# Reshaping a minibinder against a DUF306 protein from Gallaecimonas

Let's begin with the surface the binder covered: several strands and their adjoining loops on a DUF306 domain-containing protein from Gallaecimonas. A 93-residue minibinder lay across them with its second and third helices. All the structures and binding effects we'll discuss were computed rather than measured, and they may be mistaken.

Target sequence: MDKRFWLWATMAMLAGCQRPDDPSFYDTQWYLAPETVQGPLRTAASGTKGVTLRLTSDGKLSGSSGCNRYFGSYQLVNGTAFQVGAIGSTKMACLGELMQGEGLFLDRLSKANWLEQEGDTLKLYSDGFETPLRFRQQR

Starting binder: MSGLSEKERRRIEKKEELLAELEEIFKESIEKAEKMDSIEDAIEYHEDQLDKRMDELEAGIDLRDMKEIFERYNEFHAEFMREVEEIFHHHHQ

Modelled complex:
């Protein structure tokens, strides 16, 4: 391409301005879909706080586990292979089923190995679980 | 003080701002709890206000500071629970 046509590159910038598809899961509040889980995990996901996940591009994750707030680090390789570091949380006491759901969620999160977005659904796969946790952008 | 980089100074300022807001939310929740019908209402109000603010603020906080913030959160929450239990103990006598 000729350098003199770089002044015409405003058209090339418009054609080269492909909408950068920032992964829409960064800085988005993701809510665990309660209809896709059962037992105490559904109770936590259906509660006032819900079970939520937010990922920032600097490698931080945080949210609600149904009762407590949690945070941790993550790594994402090739946009899909997912690893979660140590998770810290607040230590509030809640009703027993919420606490049980919190434990189930944080266990799944700590074992995460694969993250995948399909449309408005974020899927989180974990070691030892055949089906993913499914999150949506809206409650 | 003057030995901190600008980036480090801004990090500490964000941490301190969040800690100050947590303390203010705690104090306001206690004041409002005295006017509520039940301890469940007081806890729900407090947690709702707190979760909304934490969702907004956590994204801007460096991971290294989150442990200290959550430790202070636990201290504030424990004090909140003690205060509201005392308030509603008197209401139910």
């Amino acid at each position: 391409m000729d350098k003199r046509f770089w002044l015409w590159a405003t058209m090339a910038m418009l054609a080269g301005c492909q909408r950068p598809d920032d992964p829409s899961f960064y800085d988005t509040q993701w809510y665990l879909a309660p209809e896709t889980v059962q037992g105490p995990l559904r109770t936590a996901a259906s509660g006032t706080k819900g079970v939520t996940l937010r990922l920032t591009s600097d490698g931080k994750l945080s949210g609600s586990s149904g009762c407590n707030r949690y945070f941790g680090s993550y790594q994402l390789v090739n946009g899909t292979a997912f690893q979660v570091g140590a998770i810290g949380s607040t230590k509030m006491a809640c009703l027993g089923e919420l606490m049980q759901g919190e434990g189930l969620f944080l266990d799944r999160l700590s074992k995460a190995n694969w993250l995948e977005q399909e449309g408005d659904t974020l899927k989180l796969y974990s070691d030892g679980f055949e089906t993913p946790l499914r999150f949506r952008q809206q409650r | 003080m003057s030995g901190l980089s600008e980036k480090e100074r801004r990090r500490i300022e964000k941490k301190e701002e969040l800690l100050a807001e947590l303390e203010e939310i705690f104090k306001e929740s206690i004041e409002k709890a005295e006017k509520m019908d039940s301890i469940e209402d007081a806890i729900e109000y407090h947690e709702d206000q707190l979760d909304k603010r934490m969702d907004e603020l956590e994204a801007g906080i460096d991971l290294r500071d989150m442990k200290e913030i959550f430790e202070r959160y636990n201290e504030f929450h424990a004090e909140f629970m003690r205060e509201v239990e005392e308030i509603f103990h008197h209401h139910h006598q």

The binder's helix 2 presented acidic side chains to the target's K49 and R69, while helix 3 rested along the target's F71, T90 and M92. Each variant was built on, and compared with, the best binder so far, which I'll call the working design.

## G60E

The binder's G60, at the end of helix 2, only grazed the target's K60. With glutamate there, predicted affinity rose sharply, and this became the working design.

E60 itself made no lasting target contact. Instead, the binder's A59 and I61 gave up backbone hydrogen bonds to target K60, while its E58, M66 and Y73 gained packing against target S62, K60 and R69, respectively. Replacing a flexible glycine may have steadied the helix end and reseated its neighbors.

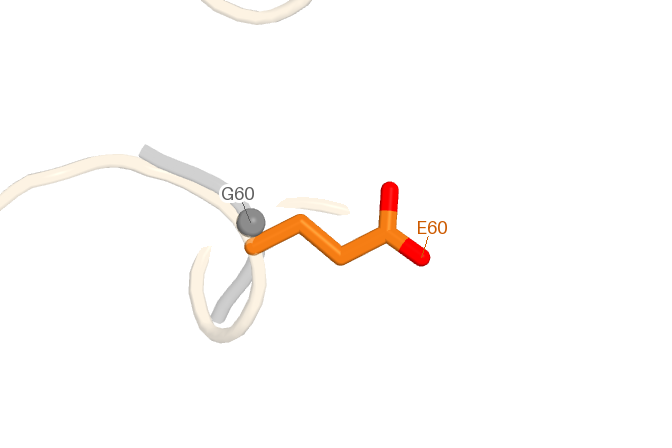
G60E, with no target residue near enough to draw; close-ups show the old side chain in gray, the new in orange and target residues in blue. Here and below, any dashes link polar atoms that lie close in one sampled model; the description keeps to bonds found in a majority of the models.

## E58R, M66E and K67H

The binder's E58 formed a salt bridge with target R69 and hydrogen bonds with S62 and K60. Its M66 packed against target K60 and F71, and its K67 brushed F71. Together, the substitutions were predicted to impair binding severely.

No reliable bound arrangement emerged. Arginine facing arginine and a charge beside an aromatic ring were both plausible culprits, but we couldn't separate them.

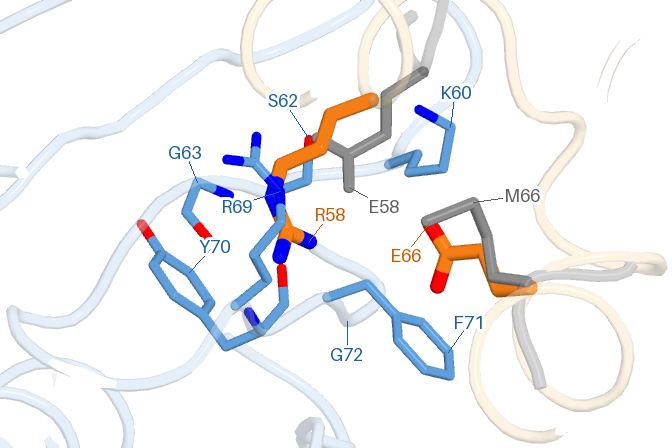
E58R and M66E, laid onto the earlier pose, near target K60, S62, R69 and F71.

## M54F

The binder's M54 leaned on target R69. Phenylalanine came out far behind in the prediction.

The ring still touched R69, and binder E47 reached target M92, but the binder's M66, Y73 and N74 lost packing against target K60, R69 and T90, respectively. Perhaps a rigid ring displaced helix 3 where flexible methionine had fitted.

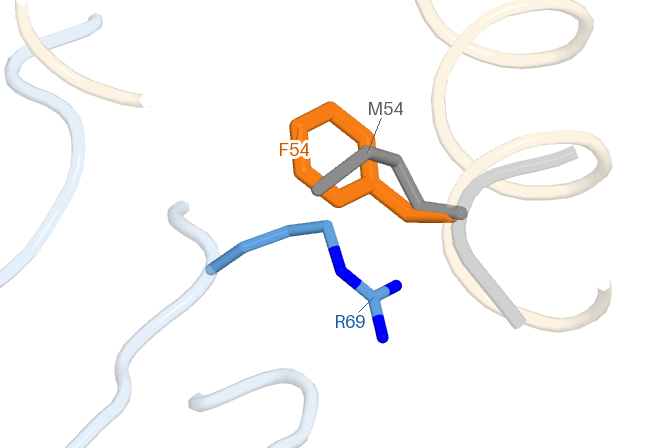
M54F beside target R69.

## D51Y, A59L and L63H

Here the binder's D51 paired with target R69, and its A59 skimmed target D27, R54, T56 and K60. Its L63 nestled against target K60, F71, G72 and S73. Predicted affinity fell steeply.

The model couldn't place this variant with confidence. Lost charge pairing, added bulk and a more polar packing residue could each have contributed.

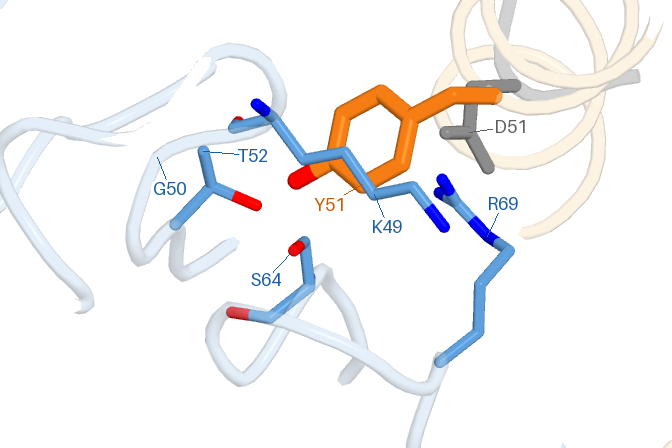
D51Y, laid onto the earlier pose, near target K49, S64 and R69.

## D51G, I61T and F70M

Besides D51, the partner of target R69, this variant changed the binder's I61, a loop residue scarcely touching target K60, and its F70, which spread over target R69, Y70, F71, S89 and T90. The combination was expected to hurt badly.

Its placement was uncertain. Removing both an acid and a broad aromatic surface may have weakened both helices' hold.

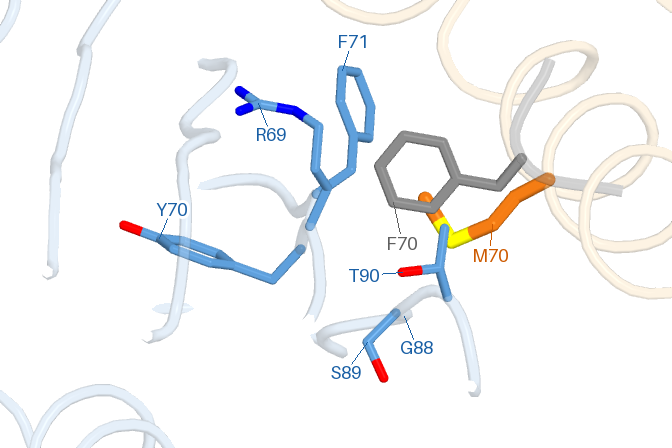
F70M among target R69, Y70, F71, S89 and T90.

## D55R

The binder's D55 hydrogen-bonded to target Q29 and formed a salt bridge with R69. Reversing its charge was predicted to diminish binding greatly.

R55 packed against R69 but kept neither polar interaction, and the binder's M54 and Y73 slipped off that arginine. Despite some new contacts elsewhere, this site appeared to need its negative charge.

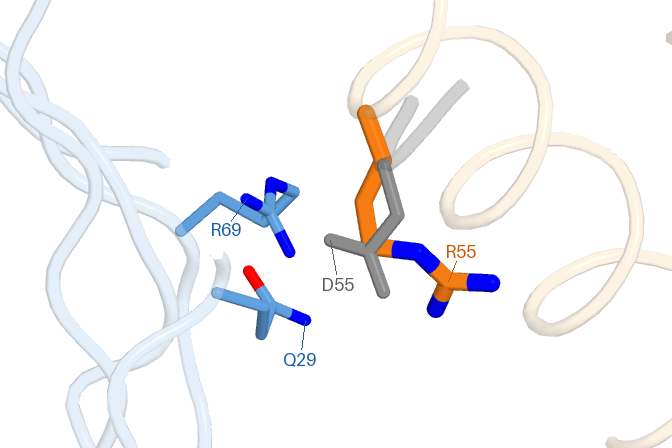
D55R with target Q29 and R69.

## E47R, L57R and N74D

The binder's E47 formed a salt bridge with target K49, and its L57 had no consistent target contact. Its N74 touched target T90 and hydrogen-bonded to the backbone of K91. This trio was predicted to boost binding, and all three substitutions entered the working design.

R47 sat near the like charge of K49, but hydrogen-bonded to the target's C67 backbone and packed on M92. R57 made no steady target contact. D74 kept the asparagine's interactions and added packing against K91, whose positive charge may have suited an acid. No single substitution could be credited.

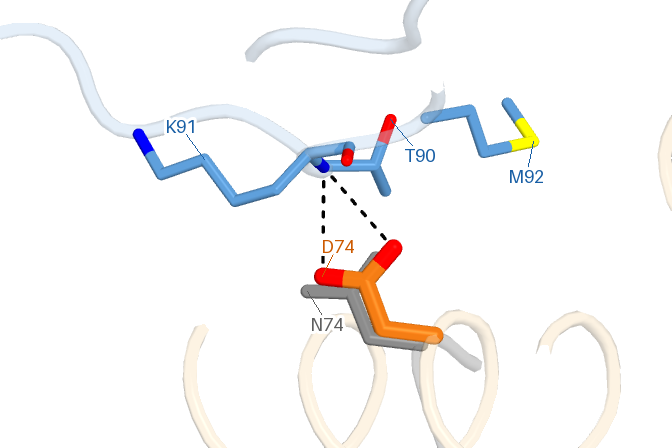
N74D beside target T90, K91 and M92.

## D74Y

The binder's newly installed D74 lay against target T90 and K91, hydrogen-bonding to the latter's backbone. Tyrosine there sent predicted affinity far down.

No dependable complex was modelled. Since both asparagine and aspartate had made that hydrogen bond, a short polar side chain probably fitted where a large ring could not.

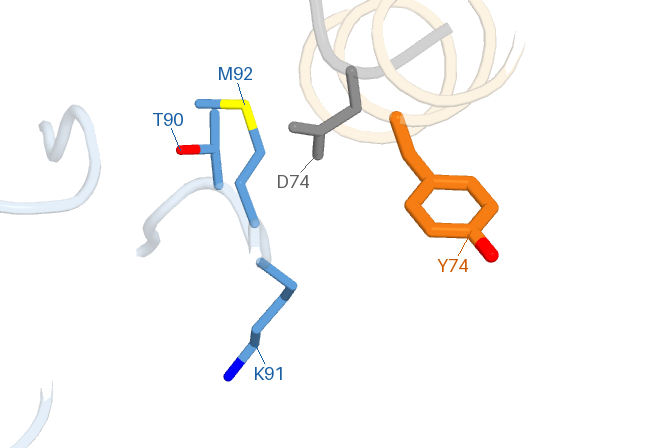
D74Y near target T90, K91 and M92.

## D55E, A59Q and M66D

The binder's D55 engaged target Q29, R54 and R69, its A59 lightly touched the patch around T56, and its M66 rested on K60 and F71. The variant came out well behind in the prediction, a large setback.

Its binding mode was unresolved. D55E preserved charge, but its extra length, the larger glutamine or an acid replacing methionine might have spoiled the fit.

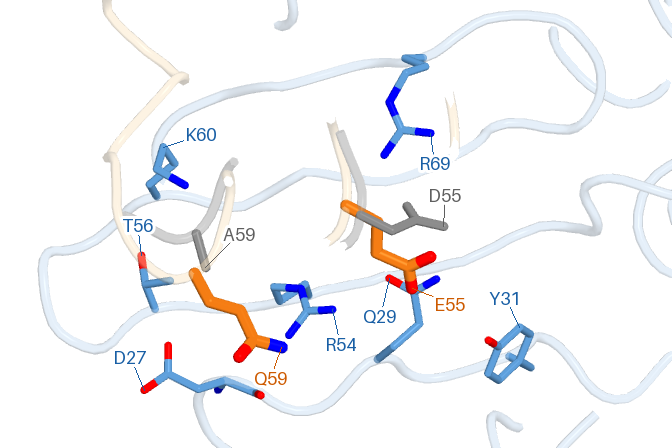
D55E and A59Q, laid onto the earlier pose, near target D27, Q29, R54, T56, K60 and R69.

## H46F, K52E and F70V

Neither H46 nor K52 of the binder touched the target steadily, whereas its F70 covered target R69 through F71, plus S89 and T90. These substitutions were predicted to impair binding heavily.

F46 reached target M92, and E52 stayed unengaged. V70 touched only target F71 and G88, and binder D51 lost a salt bridge with target K49. Shrinking the ring was a likely cause, though it wasn't tested alone.

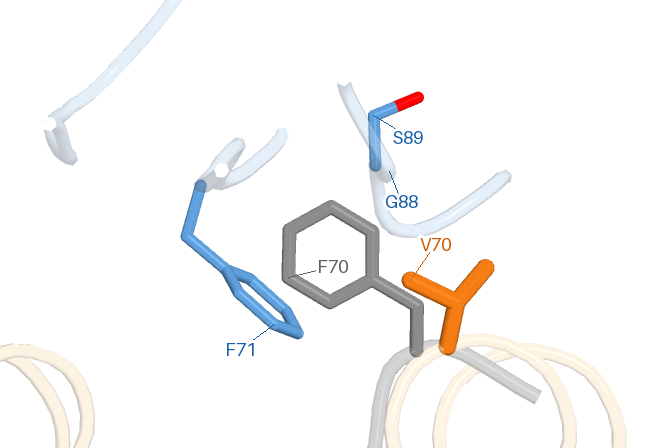
F70V with target F71, G88 and S89, the old binder laid onto the new pose.

## Y73W

The binder's Y73 packed against target R69, T90 and M92. Tryptophan left predicted affinity essentially unchanged, so the working design kept tyrosine.

W73 touched the same residues. There was apparently room for a larger aromatic, but little to gain from it.

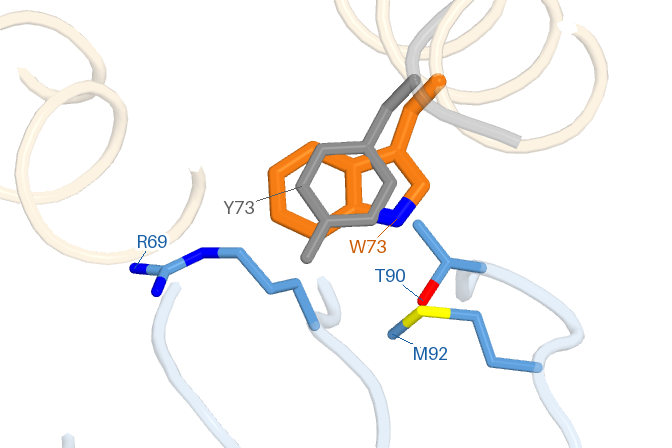
Y73W against target R69, T90 and M92.

## E58S

We've met the binder's E58, which linked target K60, S62 and R69. Serine was expected to hurt binding, and the working design stood.

S58 merely grazed K60 and S62, and the salt bridge vanished. The binder's A59 and I61 regained backbone bonds to target K60, while M66 lost its packing there. Serine presumably lacked both the reach and the charge for R69.

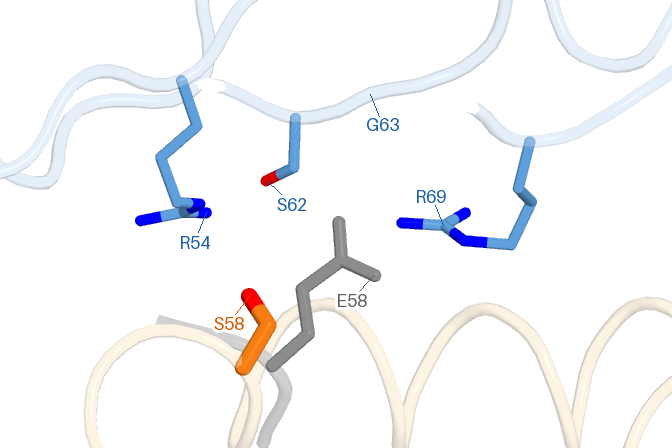
E58S near target R54, S62, G63 and R69.

## L63H

The binder's L63 sat against target K60, F71, G72 and S73. With histidine as the only change, predicted affinity dropped a long way.

H63 kept most of those neighbors but lost S73, and binder E58 lost its backbone bond to target K60 and its packing on S62. A flat, polar ring seemed a poor replacement for leucine on this patch.

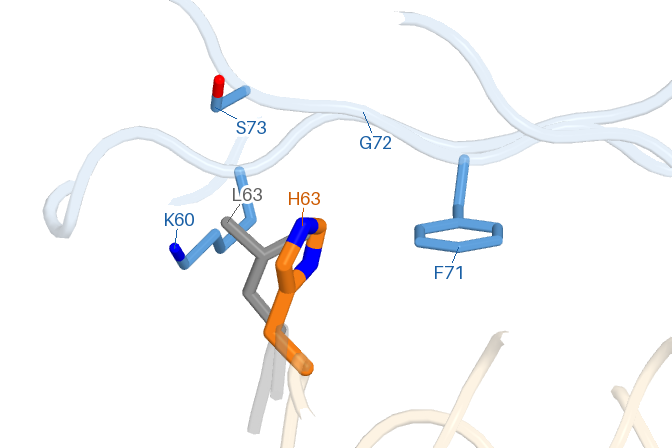
L63H with target K60, F71, G72 and S73.

## D51E, E58S and F70M

The binder's D51 now bridged target K49 and R69, while its E58 and F70 also met R69. Changing all three was predicted to diminish binding drastically.

No convincing placement was found. E58S had already been unfavorable alone, and the longer acid or the missing ring may have deepened the loss.

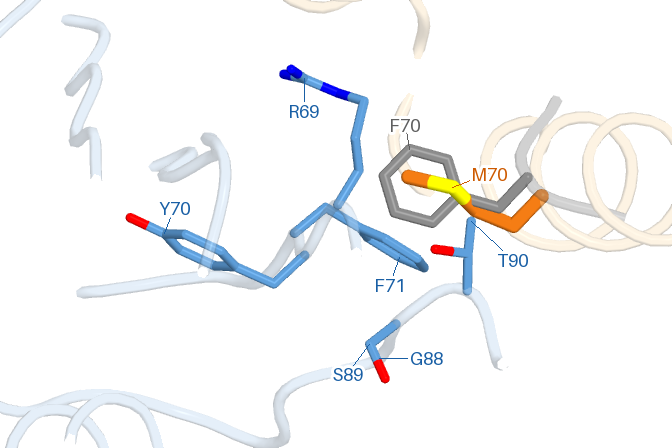
F70M near target R69, Y70, F71, G88, S89 and T90.

## L63F, F70R and D74V

Along helix 3, the binder's L63 and F70 both packed on target F71, and D74 bonded to the target's K91 backbone. This variant finished far behind in the prediction.

The pose was too uncertain to read. Plausibly, arginine was unwelcome near target R69, valine couldn't supply a side-chain hydrogen bond, or phenylalanine crowded leucine's place.

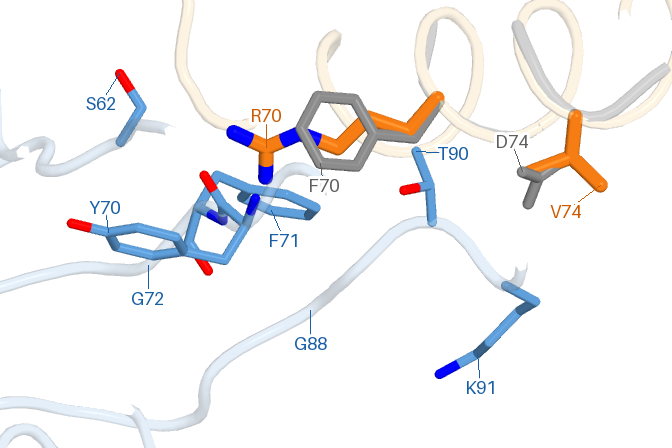
F70R and D74V, laid onto the earlier pose, near target Y70, F71, G88, T90 and K91.

## A59W

The binder's small A59 made only glancing contact with target D27, R54, T56 and K60. Tryptophan was expected to hurt considerably, by a wide margin.

W59 packed on R54 and T56 and made a backbone bond to K60. But binder E58 lost its hold on target S62, and binder M54 left R69. The added bulk probably pushed helix 2 out of position.

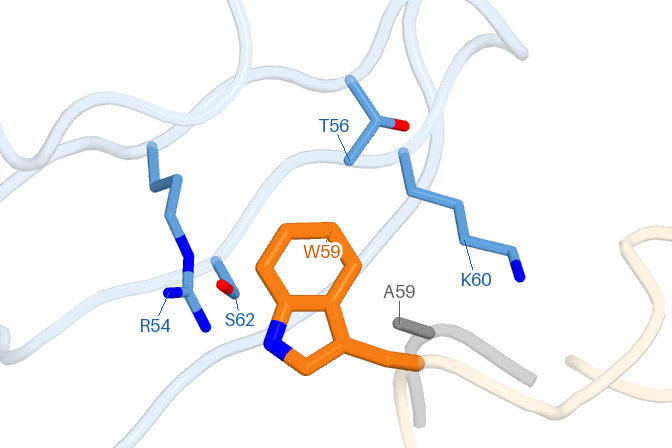
A59W near target R54, T56, K60 and S62, the old binder laid onto the new pose.

## E58Y

The binder's E58, with its bonds to target K60, S62 and R69, became tyrosine. Predicted affinity fell sharply.

Y58 packed on target F71 instead, while binder L63 lost F71 and D74 lost target T90. Like serine, tyrosine couldn't form the salt bridge, and its size may also have disturbed helix 3.

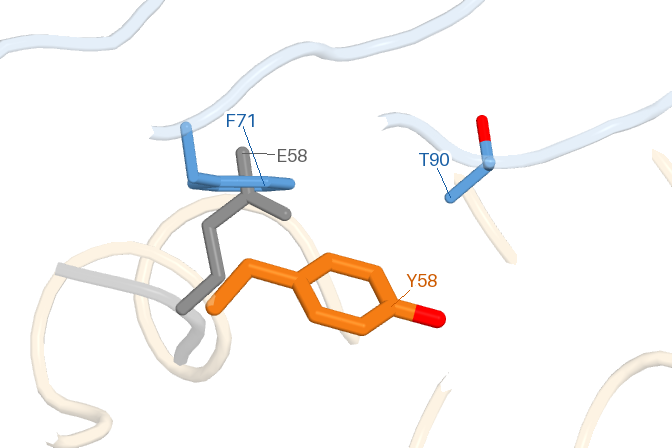
E58Y with target F71 and T90, the old binder laid onto the new pose.

## What the predictions favored

The best design carried G60E, E47R, L57R and N74D. It came out far ahead of the start in the prediction, with a confidently modelled interface.

Final binder: MSGLSEKERRRIEKKEELLAELEEIFKESIEKAEKMDSIEDAIEYHRDQLDKRMDEREAEIDLRDMKEIFERYDEFHAEFMREVEEIFHHHHQ

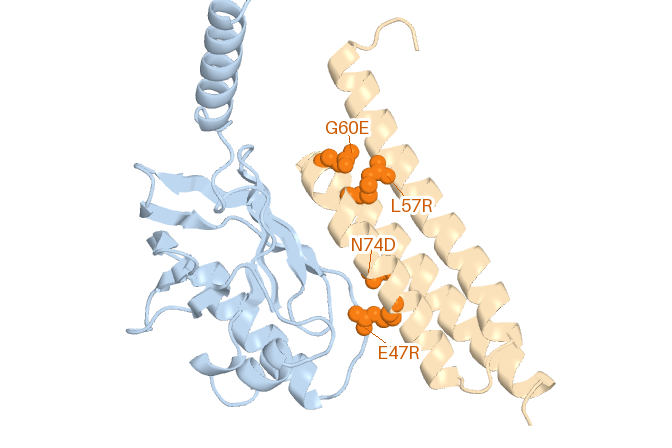
The final complex, with the target pale blue, the binder pale orange and side chains changed from the start as orange spheres.

So what did this target want? On the binder's helix 2, the predictions favored acids at 51, 55 and 58 around target R69, with D48 and D51 pairing with target K49. The evidence was most direct for D55 and E58. Flexible methionine suited binder position 54, small alanine suited 59, and glutamate beat glycine at 60, apparently indirectly.

On helix 3, they favored hydrophobic L63, M66 and F70 around target F71, though the latter two were never changed alone. Binder position 73 accepted tyrosine or tryptophan, H77 rested on target M92, and 74 suited a short polar residue that could bond to the target's K91 backbone.

The changes to avoid, on these predictions, were removing or reversing the acids facing target R69, putting histidine at binder position 63, and forcing large rings into 54, 58, 59 or 74. A new contact was often accompanied by losses elsewhere, so each substitution had to be judged by the whole interface.